User: The target is a HEPN AbiU2-like domain-containing protein from Gammaproteobacteria.

Target sequence: MAKHMLSGSNQKRYFARFYLEAIENMEHDESVINRKALLAAHRESCLFHLVGAYRCFIWEVANTYDEPYDGSTSLGEFLQQASDRGKSISELQRVYQLESNQGSWLNDMIRVWQQINQVNPQANSTPKEAVNLNAIEVRVMTDIDEFAQLHDWYNNLSNMIDEIRQLLSEW

Starting binder: NSDEEIDKAMDELAEIVEKYGDEEAKKLAQKKIDEVRSTKDLKKREKLRSKALNSALSKASKKSKEFEDAVFQLGYNYDDDN

A model of the two together, with the target as the first chain:
């Protein structure tokens, strides 16, 4: 299914929009039963689709260069392997630099996604005290403004996709 | 996907862009739609359809939520994976 979709990143962004709108509509609706739990579930689902759109887009760019990308390796490993085959994918090198840049929206989005999808919580917390204290404070603040954060990630992702598609002349 | 589905998608794209797009979006969409309509090879038509939808989506995202939603919905309804 996903490997046949040239527009797979569009479809997943569309799905993320469903959740953004649901979150916005229910965020202040006091009549919603179990509102906090529903918001958390919707926020996680929204983030799932945003990261999915991002990964589909990496595939889209790699496919333009005839380099297979299936997500089994990190973007850095993929780019090194492509370079070893004589391919320089400058658009994805820019993306990788952004993903690796602490403080960027993309680094933040991927870090939050990874934290939410941890199967073993102990694996992500050594040394636990310094990192967890900062992560806890960020998550508490983010819970208050999570719609705005998700919306900013949606916008930044959309802008990045549009910019790179324009460079590839495929938009 | 069939030639009929591609043609219907391009007709719907033209309607969406006429309803919501500015003059720049209309000109770009018409160019992309004409490329699809003038192409015979089904695989190439499918690729050109996707490019037309992506181009319209880029313009729509900068203009309004209603325009963007219409293009997203069109892509979902007529993309080759449905």
């Amino acid at each position: 299914m996903a490997k046949h979709m040239l527009s797979g990143s569009n479809q997943k962004r569309y799905f993320a929009r469903f959740y953004l709108e649901a979150i916005e509509n229910m965020e202040h609706d006091e009549s919603v039963i179990n509102r906090k739990a529903l918001l958390a579930a919707h926020r996680e689902s929204c983030l799932f689709h945003l990261v999915g759109a991002y990964r589909c887009f990496i595939w889209e760019v790699a496919n333009t260069y005839d380099e297979p990308y299936d997500g089994s390796t990190s973007l850095g490993e993929f780019l090194q392997q492509a370079s070893d085959r004589g391919k320089s994918i400058s658009e994805l090198q820019r993306v990788y630099q952004l993903e690796s840049n602490q403080g960027s929206w993309l680094n933040d989005m991927i870090r939050v996604w990874q934290q939410i999808n941890q199967v073993n919580p102990q694996a992500n917390s050594t040394p636990k005290e310094a990192v967890n204290l900062n992560a806890i404070e960020v998550r508490v603040m983010t819970d208050i403004d999570e719609f705005a954060q998700l919306h900013d990630w949606y916008n930044n992702l959309s802008n990045m996709i549009d910019e790179i598609r324009q460079l590839l002349s495929e938009w | 996907n069939s030639d009929e589905e591609i043609d219907k998608a391009m007709d719907e794209l033209a309607e969406i862009v006429e309803k919501y797009g500015d003059e720049e979006a209309k000109k770009l969409a018409q160019k992309k739609i004409d490329e699809v309509r003038s192409t015979k090879d089904l695989k190439k038509r499918e690729k050109l359809r996707s490019k037309a939808l992506n181009s319209a989506l880029s313009k729509a995202s900068k203009k309004s939520k209603e325009f963007e939603d219409a293009v997203f919905q069109l892509g979902y309804n007529y993309d080759d994976d449905n």

All structures and binding effects here are model predictions, not experimental findings.

Determine whether mutating binder lysine 51 to threonine, glutamate 68 to alanine, phenylalanine 72 to valine and asparagine 82 to aspartate retains, exceeds or falls short of the starting design's binding.

Model: It is predicted to fall short. Ala68 loses the salt bridge to target Arg17 and the hydrogen bond to Tyr154. Val72 keeps target Tyr14 but trades Asn10 and Arg13 for Leu6 as the binder shifts. Either loss could matter. The starting design remains the incumbent, the best so far.

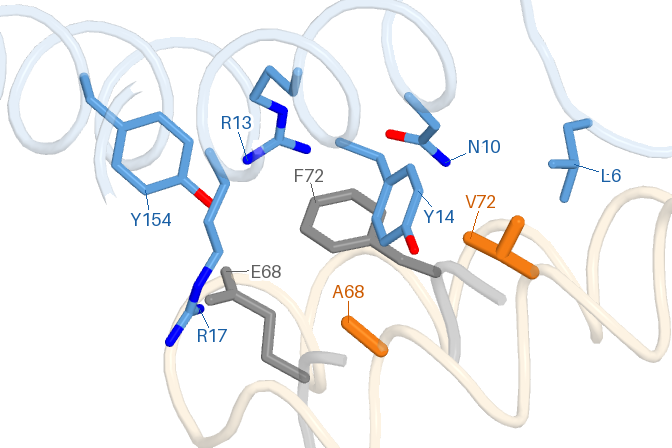
Phenylalanine 72 to valine and glutamate 68 to alanine, with old side chains gray, new ones orange, and target residues including Tyr14, Arg17 and Tyr154 blue. Throughout, dashed lines are the polar contacts of just the one model drawn; some don't hold up in repeat predictions, and the text doesn't count them.

User: Is the mutant with lysine 32 to phenylalanine and serine 55 to asparagine going to bind worse?

Model: Yes, predicted binding is worse. Both positions still lie against target Trp171, but the binder moves, breaking hydrogen bonds from its Asn54 to target Arg165 and its Glu68 to target Tyr154, which may explain the decline.

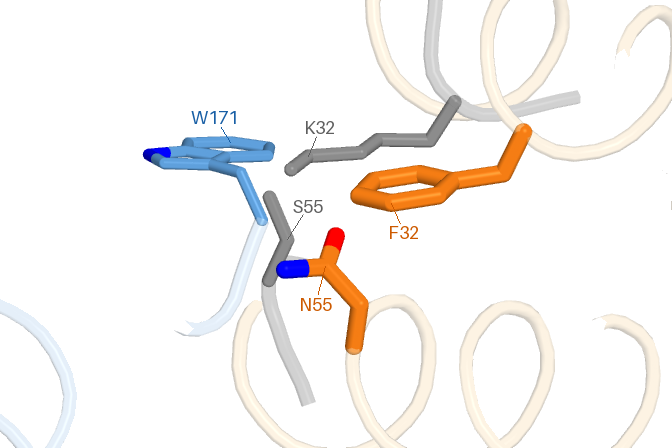
Serine 55 to asparagine and lysine 32 to phenylalanine, beside target Trp171.

User: Is binding lost with leucine 28 to alanine, lysine 51 to glutamine, asparagine 54 to serine and aspartate 69 to glutamate?

Model: Yes, predicted binding declines sharply, and the mutant cannot be placed reliably. Serine may be too short to reproduce Asn54's hydrogen bonds to target Asn10 and Arg165, though its effect is not isolated.

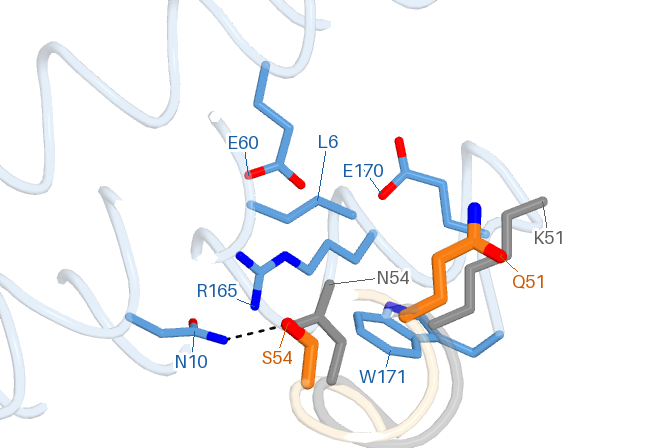
Asparagine 54 to serine and lysine 51 to glutamine, with target Asn10, Arg165, Glu170 and Trp171.

User: I'm deciding whether to order lysine 65 to arginine with aspartate 81 to asparagine. Does it bind better or worse than the incumbent?

Model: Worse; modelled binding drops. Arg65 keeps the salt bridge to target Glu21 but presses against the likewise positive Arg17. The binder shifts, and its Asn54 loses target Arg165. Crowding of like charges is a possible cause.

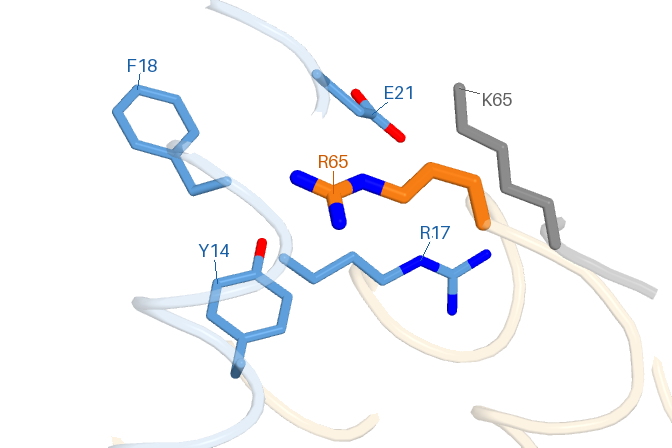
Lysine 65 to arginine, near target Arg17 and Glu21.

User: Tell me whether arginine 49 to lysine with serine 58 to alanine leaves binding better or worse.

Model: Better, by prediction, making this the incumbent. Ser58 only grazes target Asp162, whereas Ala58 rests against it, and the repositioned binder hydrogen-bonds to that aspartate through Ser61. Small, helix-favoring alanine may allow a closer fit. Position 49 makes no lasting contact, but could contribute.

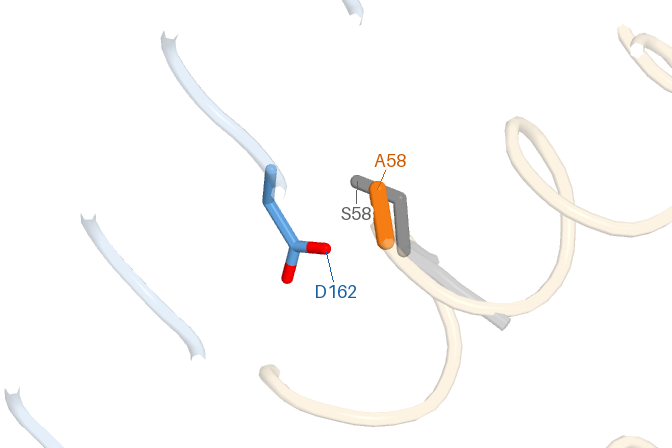
Serine 58 to alanine, beside target Asp162.

User: Determine whether asparagine 54 to aspartate, glutamate 68 to glutamine, aspartate 69 to asparagine and tyrosine 76 to phenylalanine together retain, exceed or fall short of the incumbent's binding.

Model: They are predicted to fall far short. Asp54 gains a salt bridge to target Arg165 but sits near the target's negative Glu60. Neutralizing binder positions 68 and 69 removes their salt bridges to target Arg17. Phe76 preserves the tyrosine's packing, so the charge changes seem likelier causes.

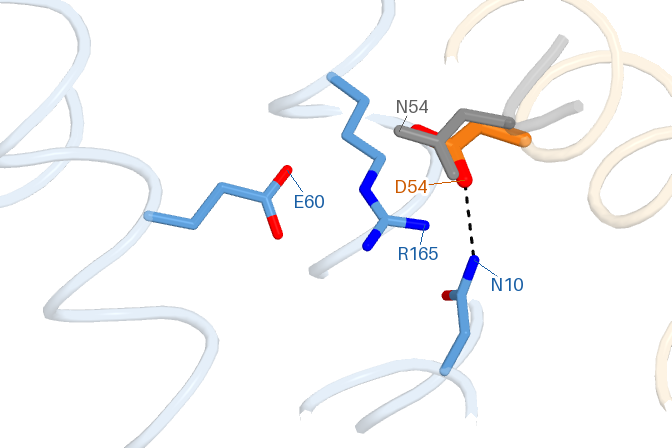
Asparagine 54 to aspartate, among target Asn10, Glu60 and Arg165.

User: Will leucine 57 to isoleucine, lysine 65 to glutamine, glutamate 68 to aspartate and aspartate 79 to tyrosine make binding worse?

Model: Yes, far worse in the prediction, with no dependable bound structure. The shorter Asp68 may miss target Arg17 and Tyr154, and Tyr79 may sacrifice a hydrogen bond to target Ser7.

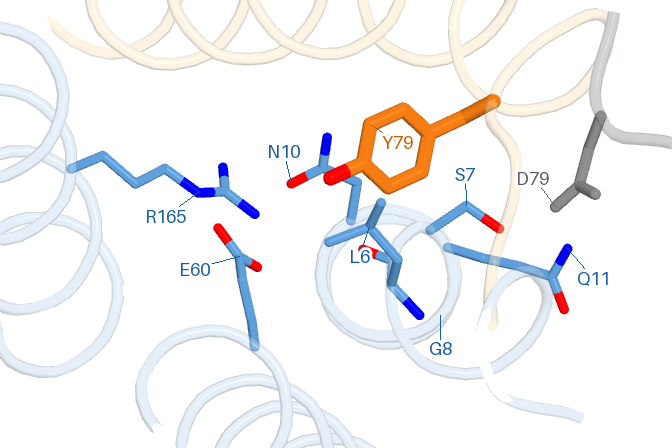
Aspartate 79 to tyrosine, overlaid on the earlier design's pose, near target Ser7 and Gln11.

User: Is binding lost with leucine 57 to aspartate, lysine 65 to glutamate, aspartate 69 to glutamate and glutamine 73 to isoleucine?

Model: Yes, computed binding declines steeply, and no convincing complex emerges. In the incumbent, Lys65 leans on target Arg17, and Leu57 skims target Asn10, Arg13 and Arg165. Acids might seem suited to those arginines, so the old contacts offer no clear explanation.

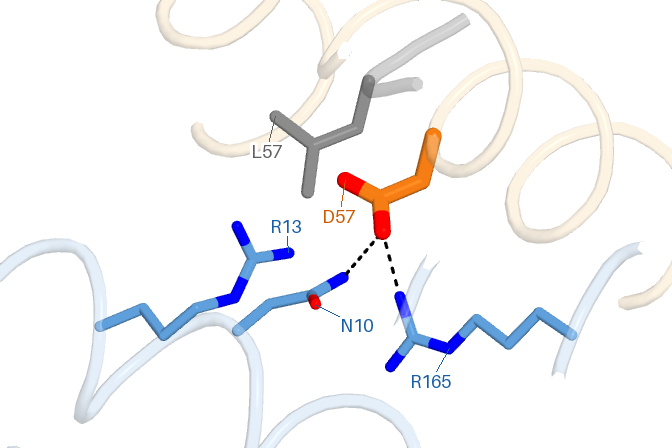
Leucine 57 to aspartate, with target Asn10, Arg13 and Arg165.

User: I'm considering ordering phenylalanine 72 to leucine with asparagine 77 to aspartate. Does it bind better or worse?

Model: Neither; predicted binding is about the same, so the incumbent stays. Leu72 keeps target Asn10 and Tyr14 but loses Arg13, which binder Leu57 and Glu68 now engage, perhaps compensating. Position 77 has no persistent contact either way.

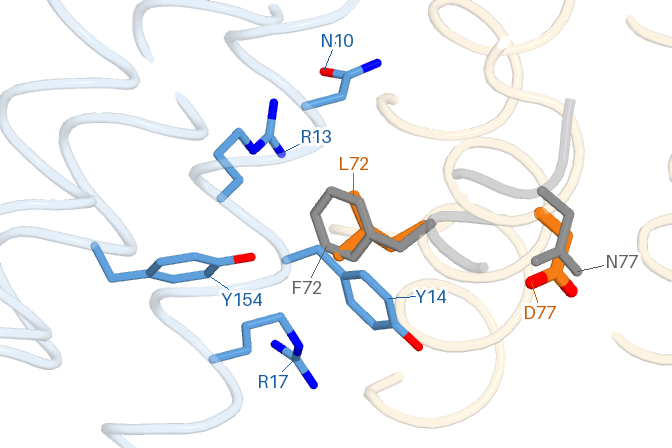
Phenylalanine 72 to leucine and asparagine 77 to aspartate, with target Asn10, Arg13 and Tyr14.

User: Tell me whether glutamine 73 to valine with tyrosine 76 to arginine leaves binding better or worse.

Model: Much worse, as modelled. Tyr76 covers target Gln11, Tyr14 and Phe15, while Arg76 retains only Phe15, and the binder shifts. Val73 gains packing against target Tyr14, but this aromatic patch probably prefers a ring to a flexible, charged side chain at binder position 76.

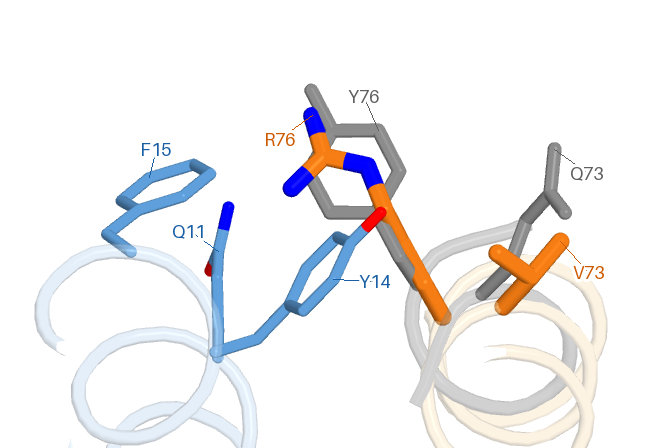
Tyrosine 76 to arginine and glutamine 73 to valine, with target Gln11, Tyr14 and Phe15.

User: Determine whether aspartate 81 to asparagine alone retains, exceeds or falls short of the incumbent's binding.

Model: It is expected to retain it, and the incumbent stands. This loop residue exchanges a hydrogen bond and packing with target His4 for a faint touch on Leu6, suggesting the His4 contact is dispensable.

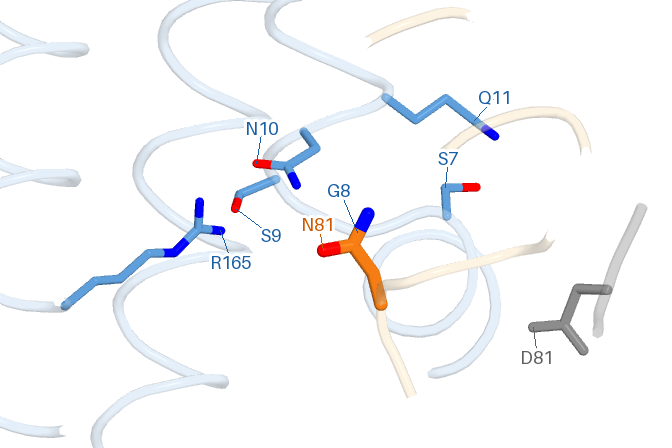
Aspartate 81 to asparagine, with the old binder overlaid on the new pose, near target Ser7 through Gln11.

User: Is the mutant with serine 61 to aspartate and lysine 65 to arginine going to bind worse?

Model: Yes, predicted binding is far worse, and its placement is uncertain. Ser61 hydrogen-bonds to target Asp162, which an aspartate would probably repel. Arg65 may also crowd target Arg17 again.

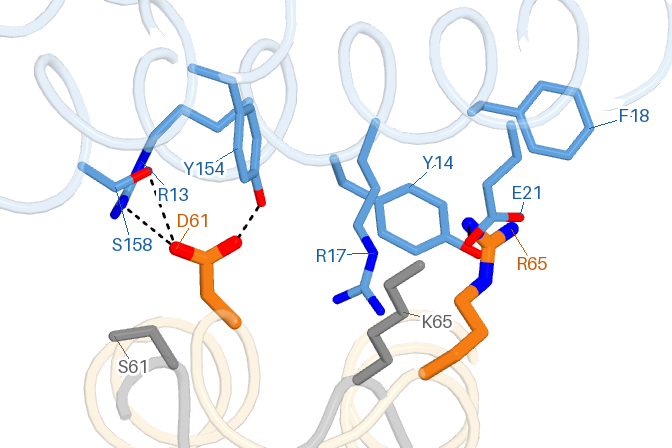
Lysine 65 to arginine and serine 61 to aspartate, with target Arg13, Arg17, Glu21 and Ser158.

User: Is binding lost with glutamate 5 to arginine?

Model: No, a gain is predicted, and this mutant becomes the incumbent. Neither side chain, on the binder's first helix, holds a contact with the target, so the contacts do not explain the improvement.

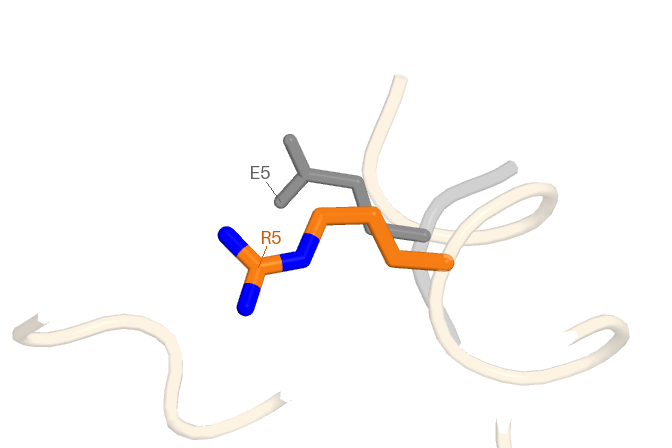
Glutamate 5 to arginine, with no target residue near enough to draw.

User: I'm weighing an order for serine 61 to glycine, aspartate 69 to glycine, glutamine 73 to methionine and glycine 75 to aspartate. Does that mutant bind better or worse?

Model: Better; computed binding improves, and it takes over as incumbent. Gly69 gives up the salt bridge to target Arg17 but removes a negative charge near target Glu21. Binder Phe72 now packs against Arg17, while binder Lys65 hydrogen-bonds to it through the backbone and forms a salt bridge with target Glu24. The new residues make slight contact at most, so together they may help by easing repulsion and letting neighbors settle.

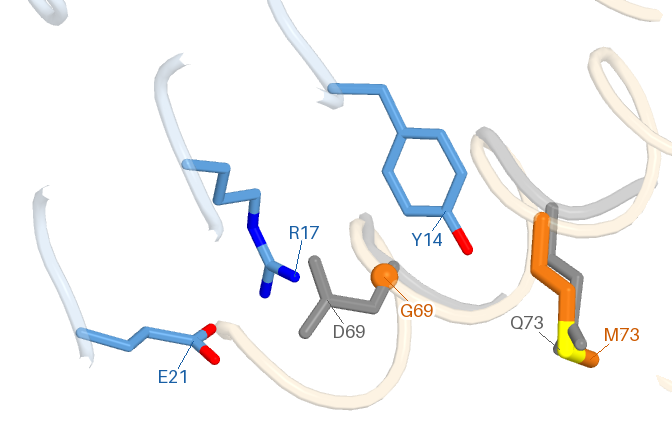
Aspartate 69 to glycine and glutamine 73 to methionine, with target Tyr14, Arg17 and Glu21.

User: Tell me whether phenylalanine 72 to aspartate leaves binding better or worse.

Model: Far worse, by prediction, with no trustworthy bound arrangement. Phe72, on the fourth helix, nestles among target Asn10, Arg13, Tyr14 and Arg17. This lone mutation suggests that the site needs nonpolar bulk despite its arginines: aspartate is small and costly to bury.

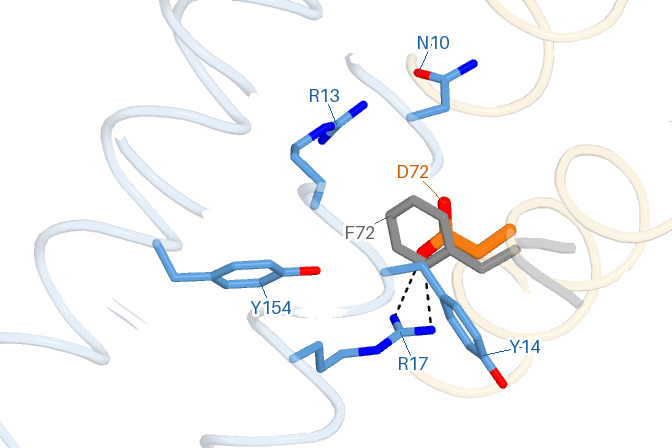
Phenylalanine 72 to aspartate, among target Asn10, Arg13, Tyr14 and Arg17.

User: Determine whether leucine 57 to methionine, glycine 69 to alanine, methionine 73 to histidine and aspartate 79 to asparagine together retain, exceed or fall short of the incumbent's binding.

Model: They are predicted to fall short. Met57 settles against target Asn10 and His73 hydrogen-bonds to target Tyr14, while Ala69 changes little and Asn79 loses faint contacts with target Ser7 and Gln11. These contacts leave the decline unexplained.

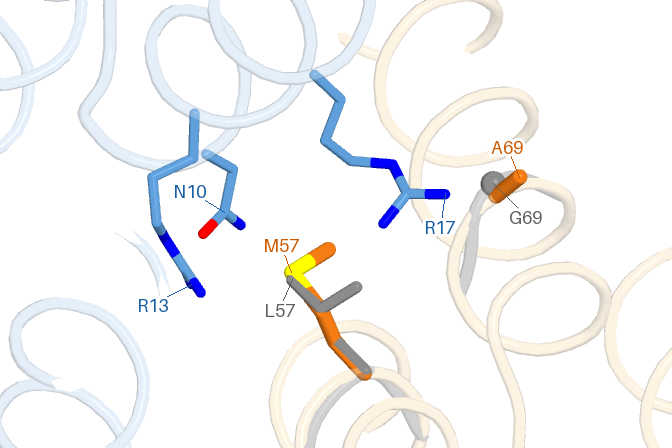
Leucine 57 to methionine and glycine 69 to alanine, with target Asn10, Arg13 and Arg17.

User: Which design is best overall, and what does this target want?

Model: The incumbent, which is predicted to bind far better than the start, with a confidently modelled interface. It carries glutamate 5 to arginine, arginine 49 to lysine, serine 58 to alanine, serine 61 to glycine, aspartate 69 to glycine, glutamine 73 to methionine and glycine 75 to aspartate.

Final binder: NSDERIDKAMDELAEIVEKYGDEEAKKLAQKKIDEVRSTKDLKKREKLKSKALNSALAKAGKKSKEFEGAVFMLDYNYDDDN

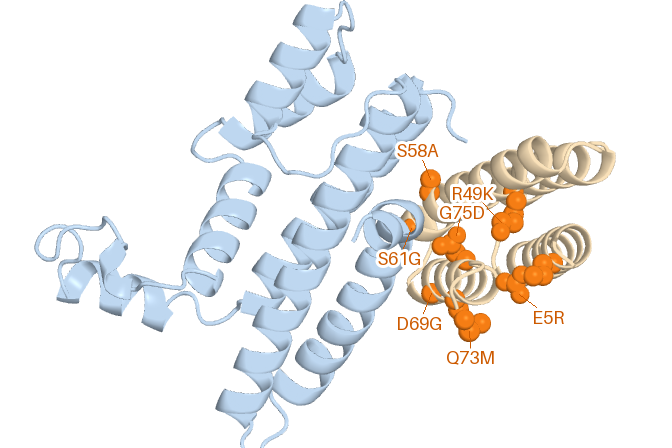
The final complex, with the target pale blue, the binder pale orange and side chains that differ from the start as orange spheres.

On the binder's fourth helix, the predictions favor phenylalanine or possibly leucine at 72, and an aromatic ring at 76 over target Gln11, Tyr14 and Phe15. Beside them, Glu68 reaches target Arg17 and Tyr154, and Lys65 pairs with target Glu24. On the third helix, they favor Asn54 hydrogen-bonding to target Asn10 and Arg165, and a small Ala58 against target Asp162. Glycines at 61 and 69 fare well in combination, and Arg5 helps for unclear reasons.

The predictions most clearly disfavor aspartate at binder position 72. More tentatively, since these mutations come with others, they argue against arginine at 65 or 76, acids at 54 or 61, and shortening or neutralizing Glu68.